# Fitting a minibinder to ribosomal protein uL18

The target, large ribosomal subunit protein uL18: MSITTPEQRRLKRRRRVRAKVRGTAERPRISVFRSNRGIAAQLVDDDAGRTLAAVQWTEPELRELKKAEQSTKAGELLAQRAKAAGIERAVFDRGGYQYHGRVKAFADGVREGGIAV

The starting binder, an 88-residue minibinder: SEEKVKLQLFTVNFIFEHMKEQKADIEKGIKEGKFTKEDEKELDEFVVKHMEYAKKVYNAKSEEERDYWMKKIRKNFMELREFLEERQ

The predicted pose of the binder on its target:
């Protein structure tokens, strides 16, 4: 059995990235990051390479909340900011996280805030 | 606009902080046999690219130039995520 080279692995990754969901100005991509300290997310227009809105757990409104509540509120806040920017729909990119727990709570918050995901 | 630039700079720092956490995780995982020293070297390549692109973002003289380098930053970060997923 041959061992995959670093170059072959890089090419494989690039193909997978190109096959992943892409954001546009009309339907941006929700990029989520979950750390030990909390959740953060961005609305991304991949064609323009722009962040259209963002949310981070360190914000005053979120900082002192319990992590599950914080995740839901972060989702609602991102949706609020998305609507202020004229965005009504998005596509979710869970970034390799399983869709449960804090990531699910975040996505539920985005939907509760009125963004079609 | 000023708000757009603030979000772009937020993104640059946010990704860097994520990369620092991933580097610490890989260093720990090497001791546990989950990652190799080659994995660490590959992660360092993503960090080097991020820093190179970040300099271009900070030094950009137009919105178009800044957008270009931000796109490179995001692509590099998505490739990093795929790299990490391969090792889980």
């Amino acid at each position: 059995m041959s061992i995959t080279t670093p170059e072959q692995r890089r090419l494989k990754r690039r193909r997978r990235v190109r096959a992943k969901v892409r954001g546009t100005a009309e339907r941006p991509r929700i990029s989520v990051f979950r750390s030990n300290r909390g959740i953060a997310a961005q609305l991304v227009d991949d064609d323009a390479g722009r962040t259209l809105a963002a949310v981070q757990w360190t914000e005053p409104e979120l900082r002192e909340l319990k992590k599950a509540e914080q995740s839901t509120k972060a989702g609602e806040l991102l949706a609020q900011r998305a609507k202020a920017a004229g965005i009504e729909r998005a596509v979710f990119d869970r970034g390799g996280y399983q869709y449960h727990g804090r990531v699910k709570a975040f996505a539920d918050g985005v939907r509760e805030g009125g963004i079609a995901v | 606009s000023e708000e757009k630039v603030k979000l772009q700079l937020f993104t640059v720092n946010f990704i860097f902080e994520h990369m620092k956490e991933q580097k610490a995780d890989i260093e720990k995982g090497i001791k546990e046999g989950k990652f190799t020293k080659e994995d660490e070297k590959e992660l360092d390549e993503f960090v080097v690219k991020h820093m190179e692109y970040a300099k271009k973002v900070y030094n950009a003289k137009s919105e178009e130039e800044r957008d270009y380098w931000m796109k490179k930053i995001r692509k590099n970060f998505m490739e990093l995520r795929e790299f990490l997923e391969e090792r889980q």

The site on uL18 combines a sheet with a positively charged helix. The target's strands present Phe33, Gln42, Val44 and the stretch from Gly49 to Gln56, while its helix carries Arg9, Arg10, Arg13, Arg14 and Arg16. The binder's first helix lies along the strands, its second faces the arginines, and its third reaches both regions.

All structures and binding effects described here are computed predictions, not measurements.

## Across the sheet and the charged helix

Is R74K a gain-of-affinity swap?

Result: No, it reduces predicted affinity. Arg74, in the binder's third helix, rests against target Val44, Gly49, Arg50 and Thr51, and hydrogen-bonds to Thr51. With lysine, the binder cannot be placed reliably. Since lysine keeps the charge, the shape of arginine's broad, flat tip may matter more. The starting binder remains the best design so far.

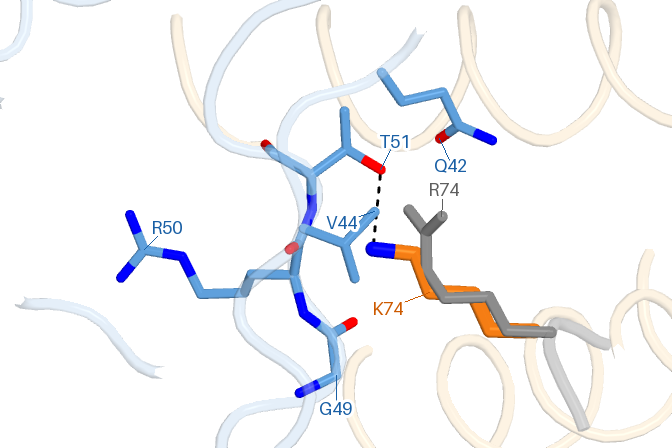
R74K near target Val44, Arg50 and Thr51, with the old side chain gray, the new one orange and target residues blue. The close-ups each come from a single predicted structure, whose polar contacts are dashed; the text counts only contacts that most of the models share.

If F10H and E38K went into the binder, would the complex be more or less stable?

Result: Far less stable, as modelled. Phe10 in the first helix covers target Ala54 and Gln56, while Glu38 in the second only grazes target Pro6. The new contacts are uncertain. Histidine offers a smaller, more polar ring, and lysine brings positive charge toward a positive helix, so either could be responsible.

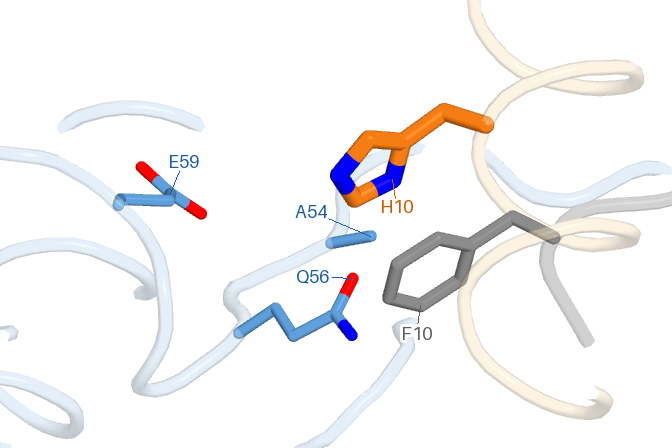
F10H beside target Ala54, Gln56 and Glu59.

Are R74D and E86D tolerated without loss of affinity?

Result: No, predicted affinity is lost. The binder gives up Arg74's reach across the sheet and shortens Glu86, a third-helix residue that forms salt bridges with target Arg13 and Arg16. No dependable structure emerges, but the aspartates may simply be too short for these jobs.

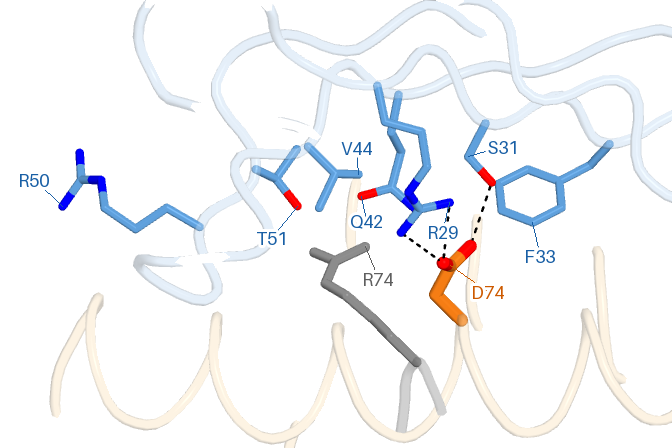
R74D with target Gln42, Val44, Arg50 and Thr51.

Do H18Y and R81Y strengthen binding to the target?

Result: No, predicted binding gets much weaker. His18 in the first helix touches target Phe33, and Arg81 in the third pairs with target Asp93 while lying against Gly95. Bulky tyrosine rings might crowd this region, though their placement is unresolved and neither swap can be blamed alone.

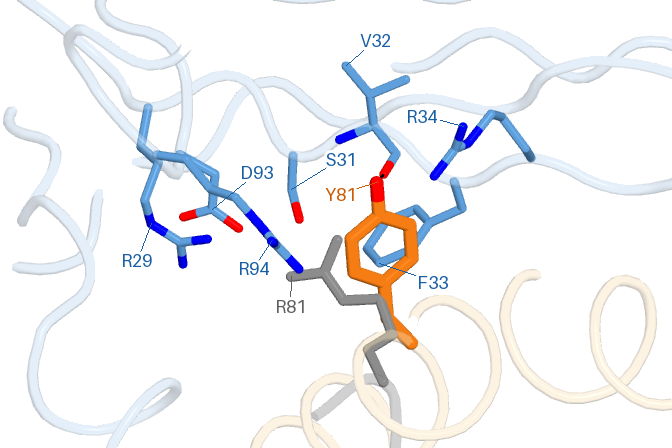
R81Y among target Arg29, Ser31, Phe33 and Asp93.

Would L7K with E86P be a step backward for this binder?

Result: Yes, computed binding worsens sharply. Leu7 in the first helix sits on target Thr51, Leu52 and Ala53, where a charged lysine is probably unwelcome. Proline cannot form the salt bridges of binder Glu86 and may distort the third helix's end. Both explanations are inferences, as the design has no trustworthy bound arrangement.

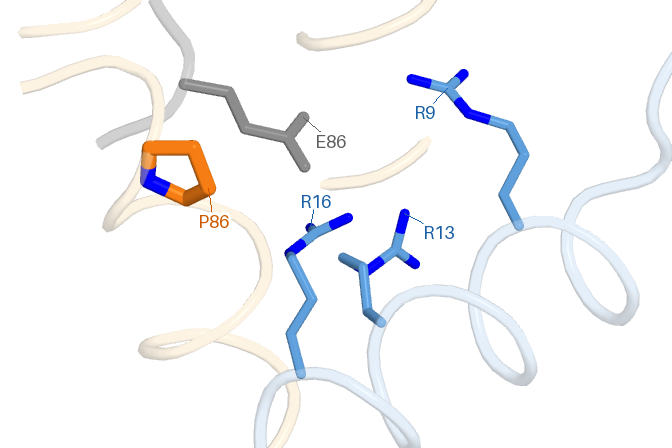
E86P facing target Arg9, Arg13 and Arg16.

## Beside the target's arginines

Is K4Q a gain-of-affinity swap?

Result: Yes, predicted affinity improves. Lys4, early in the first helix, presses against target Arg50, putting like charges together. Glutamine only brushes Arg50 and Thr51, and nearby binder Gln8 gains contact with both, including a hydrogen bond to Thr51's backbone. Relief from repulsion plausibly helps, even though binder Glu21 loses its salt bridge to target Arg37. K4Q is carried forward.

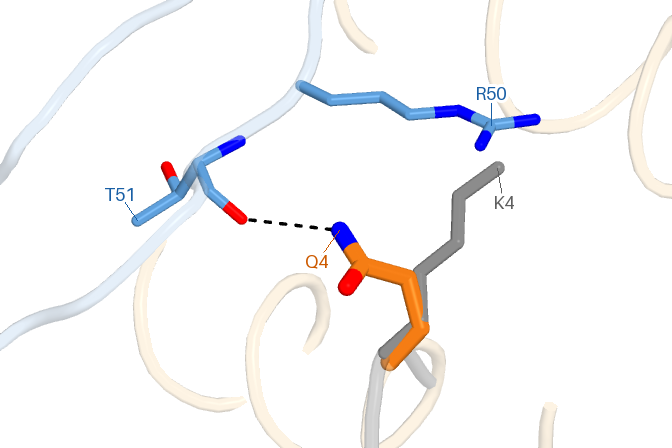
K4Q next to target Arg50 and Thr51.

If Q8Y and F83E were added, would the complex be more or less stable?

Result: Much less stable, by prediction. Binder Tyr8 still touches target Arg50 but lacks glutamine's hydrogen bond to Thr51. In the third helix, Glu83 keeps phenylalanine's contact with target Arg13 and adds a salt bridge. That new pairing apparently cannot make up for losing the glutamine, the aromatic ring or both.

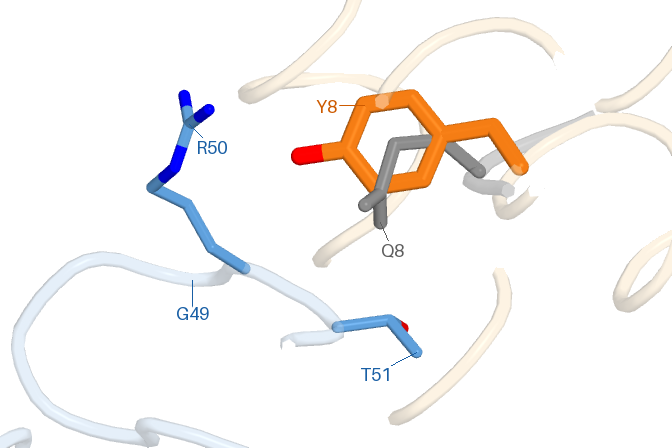
Q8Y alongside target Gly49, Arg50 and Thr51.

Is E82Y tolerated without loss of affinity?

Result: No, modelled affinity falls. Glu82 in the third helix forms salt bridges with target Arg16 and Lys20. Tyrosine lies against target Arg13, Arg16 and Val17 but makes neither bridge, suggesting that this position benefits more from negative charge than from extra surface.

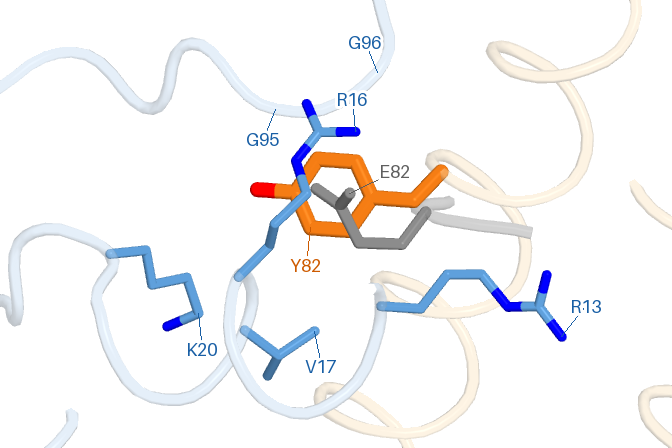
E82Y amid target Arg13, Arg16, Val17 and Lys20.

Does E79D strengthen binding?

Result: No, binding is predicted to weaken. Glu79, also in the third helix, touches target Arg13 and forms a salt bridge with Arg14. Aspartate keeps no lasting contact with the target. It has the same charge but is one carbon shorter, so reach is the likely problem.

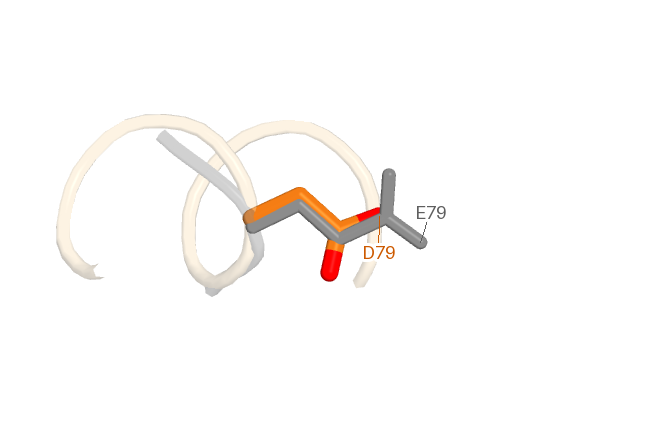
E79D, with the old binder laid onto the new pose and no target residue near enough to draw.

## The third helix over the sheet

Would R74F be a step backward?

Result: No, it is a step forward in predicted binding. In the best design so far, Arg74 hydrogen-bonds to target Gln42 and Thr51. Phenylalanine gives up those bonds and settles against target Val44, Gly49 and Arg50, while binder Gln8 loses its hold on Arg50 and Thr51. Glycine leaves the backbone exposed, so a broad, flat group may suit this patch, which would also fit the poorer designs with lysine and aspartate. R74F joins K4Q.

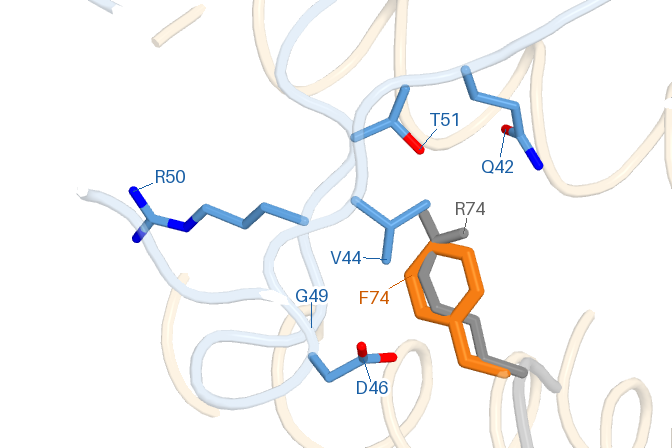
R74F over target Val44, Gly49, Arg50 and Thr51.

Is K71F a gain-of-affinity swap?

Result: No, it greatly reduces predicted affinity. Binder Lys71, a turn from Phe74, hydrogen-bonds to the backbone of target Asp47 and runs along Ala48 and Gly49. Phenylalanine's side chain cannot donate that bond and may fit this polar turn poorly, although its actual position is uncertain.

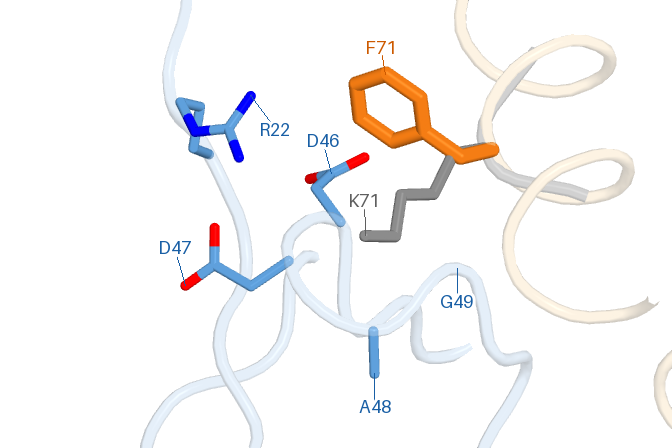
K71F laid onto the earlier design's pose, near target Asp47, Ala48 and Gly49.

If D67N and M78R went in together, would the complex be more or less stable?

Result: More stable, as computed. Binder Met78 touches target Val17 and Lys20. Arginine keeps the Val17 contact, hydrogen-bonds to the backbone of target Val21 and forms a salt bridge with Asp93, despite approaching the positive Arg29. Meanwhile, binder position 67 trades a salt bridge with target Arg50 for glancing contact. Arg78's new bonds are a plausible source of the gain, but the swaps are not tested separately. Both are carried forward.

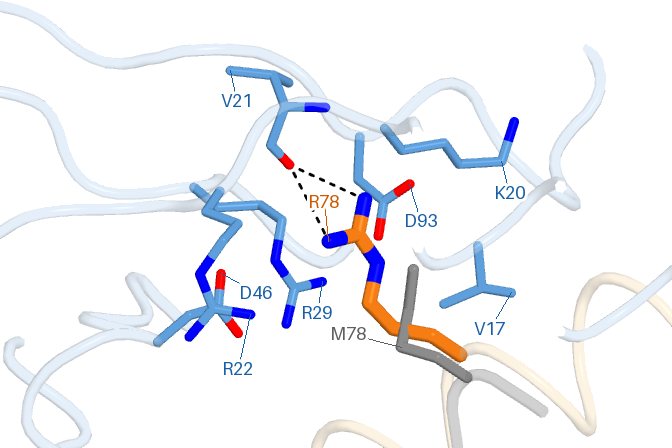
M78R surrounded by target Val17, Val21, Arg29 and Asp93.

Is N67W tolerated without loss of affinity?

Result: No, expected affinity drops. Binder Asn67 merely skims target Ala48, Gly49 and Arg50, whereas tryptophan leans on Val44, Gly49 and Arg50. The binder shifts, and its Gln4 and Leu7 lose contact with target Arg50 and Ala53, respectively. The large ring may make room for itself at the first helix's expense.

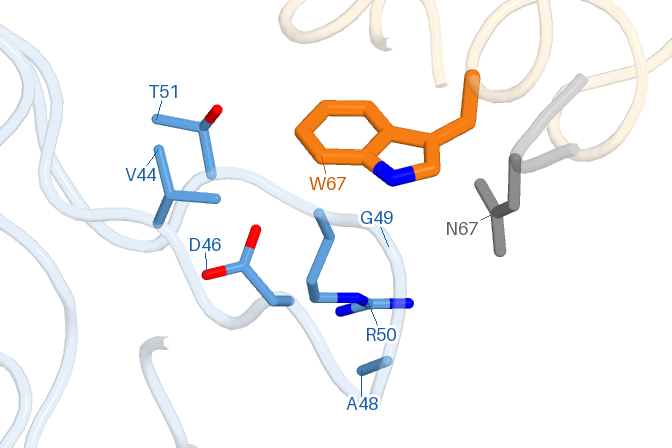
N67W near target Val44, Gly49 and Arg50.

Does R81L strengthen binding?

Result: No, predicted binding stays about the same. Binder Arg81 now hydrogen-bonds to target Ser31 and touches Phe33, while leucine instead meets target Gly95. Arginine's contacts therefore seem replaceable. The swap is not kept.

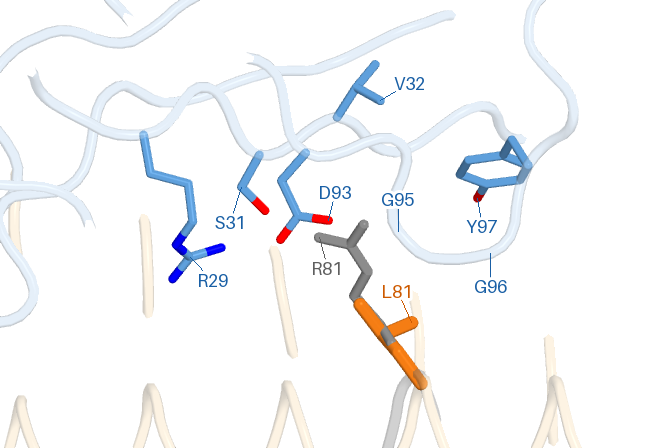
R81L beside target Ser31, Asp93 and Gly95.

## Along the strands and their edges

Would E21P be a step backward?

Result: Yes, modelled binding worsens greatly. Glu21, late in the first helix, only grazes target Ser35 in the best design so far, and proline makes no consistent contact. That small loss hardly explains the outcome. Proline may instead disturb the helix, which would fit binder Gln4 and Leu7 both losing contact with target Thr51.

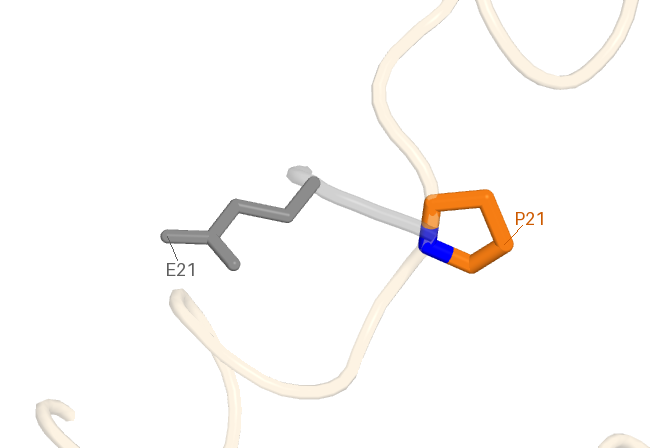
E21P, with the old binder overlaid on the new pose and no target residue close enough to show.

Is L7I a gain-of-affinity swap?

Result: No, predicted affinity falls steeply. Binder Leu7 spans target Thr51 and Ala53, but isoleucine reaches only Thr51. Branching closer to the backbone may suit both the surface and the helix less well, though the contacts alone do not account for so large a drop.

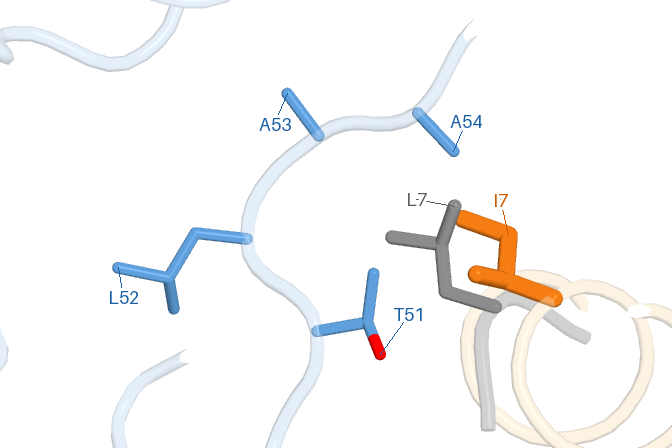
L7I against the target strand from Thr51 to Ala54.

If E63S went into the binder, would the complex be more or less stable?

Result: About equally stable, by prediction. Glu63, near the start of the third helix, forms a salt bridge with target Arg50, while serine has no persistent partner. The bridge seems to contribute little, perhaps because water competes for both charges. The best design so far keeps Glu63.

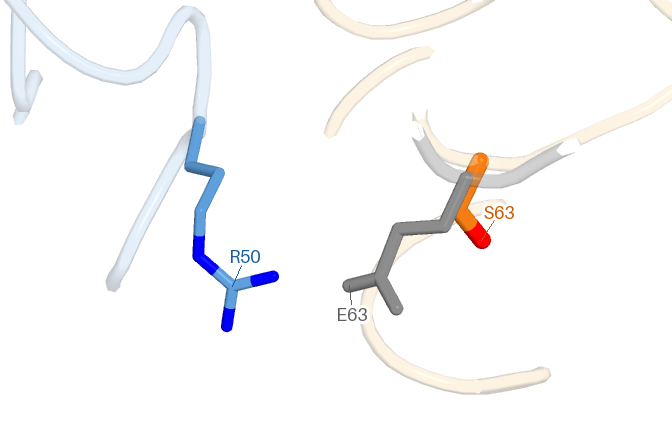
E63S with target Arg50.

Are F14L and R81E tolerated without loss of affinity?

Result: Yes, and predicted affinity even improves. In the first helix, Leu14 preserves phenylalanine's contacts with target Phe33 and Ala40, and neighbouring Ile15 now reaches Phe33 too. Binder Glu81 loses arginine's contacts and sits near the like-charged target Asp93, which offers no obvious benefit. In the second helix, Glu38 gains a salt bridge with target Arg9, and Phe46 meets target Arg13. Better overall seating may explain the gain, but neither swap can take sole credit. Both are kept.

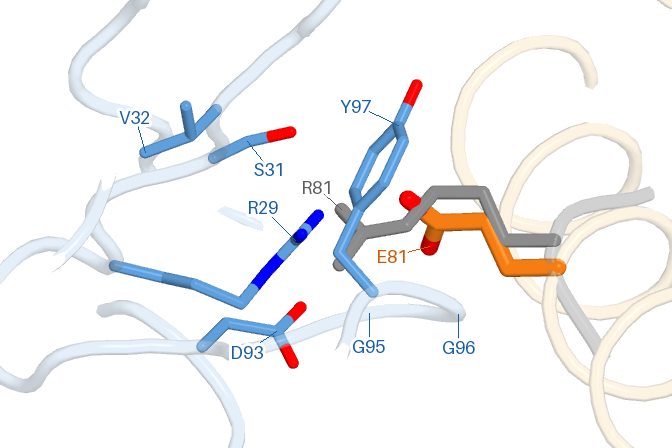
R81E near target Arg29, Ser31 and Asp93.

## What uL18 wants from a binder

The best design overall: SEEQVKLQLFTVNLIFEHMKEQKADIEKGIKEGKFTKEDEKELDEFVVKHMEYAKKVYNAKSEEERNYWMKKIFKNFRELEEFLEERQ

It carries K4Q, F14L, D67N, R74F, M78R and R81E. It is predicted to bind far better than the start, with a confidently modelled interface.

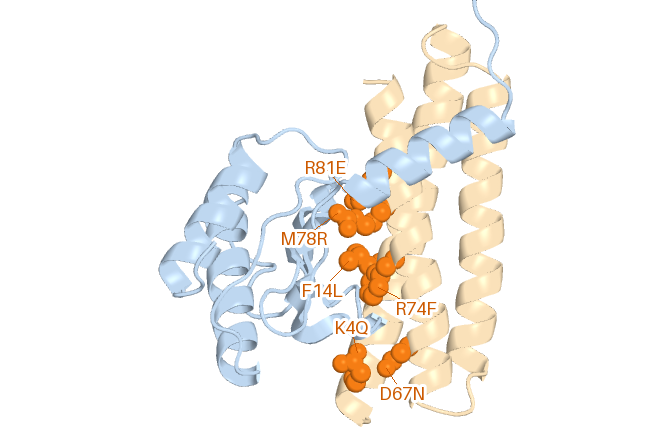
The final complex, with the target pale blue, the binder pale orange and side chains that differ from the start as orange spheres.

On the sheet, the predictions favor closely fitted nonpolar side chains: binder Leu7 on target Thr51 and Ala53, and binder Phe74 over target Val44 and Gly49. The best design also retains Phe10 and gathers Leu14, Ile15 and His18 around target Phe33, though their individual contributions are not isolated. Beside target Arg50, neutral Gln4 is favored over lysine.

Elsewhere, the predictions favor long, charged side chains that reach their partners. Binder Glu79 pairs with target Arg14, and binder Glu82 with target Arg16 and Lys20. Positive residues have a place too: Lys71 lies along target Ala48 and Gly49, and Arg78, introduced together with Asn67, reaches target Asp46 and Asp93. Binder positions 63 and 81 allow some variation.

The predictions argue against proline within the binder's helices and against the aromatic residues tried at positions 67, 71 and 82. They also warn against assuming that a similar side chain is a safe one, since R74K, E79D and L7I all lower computed affinity.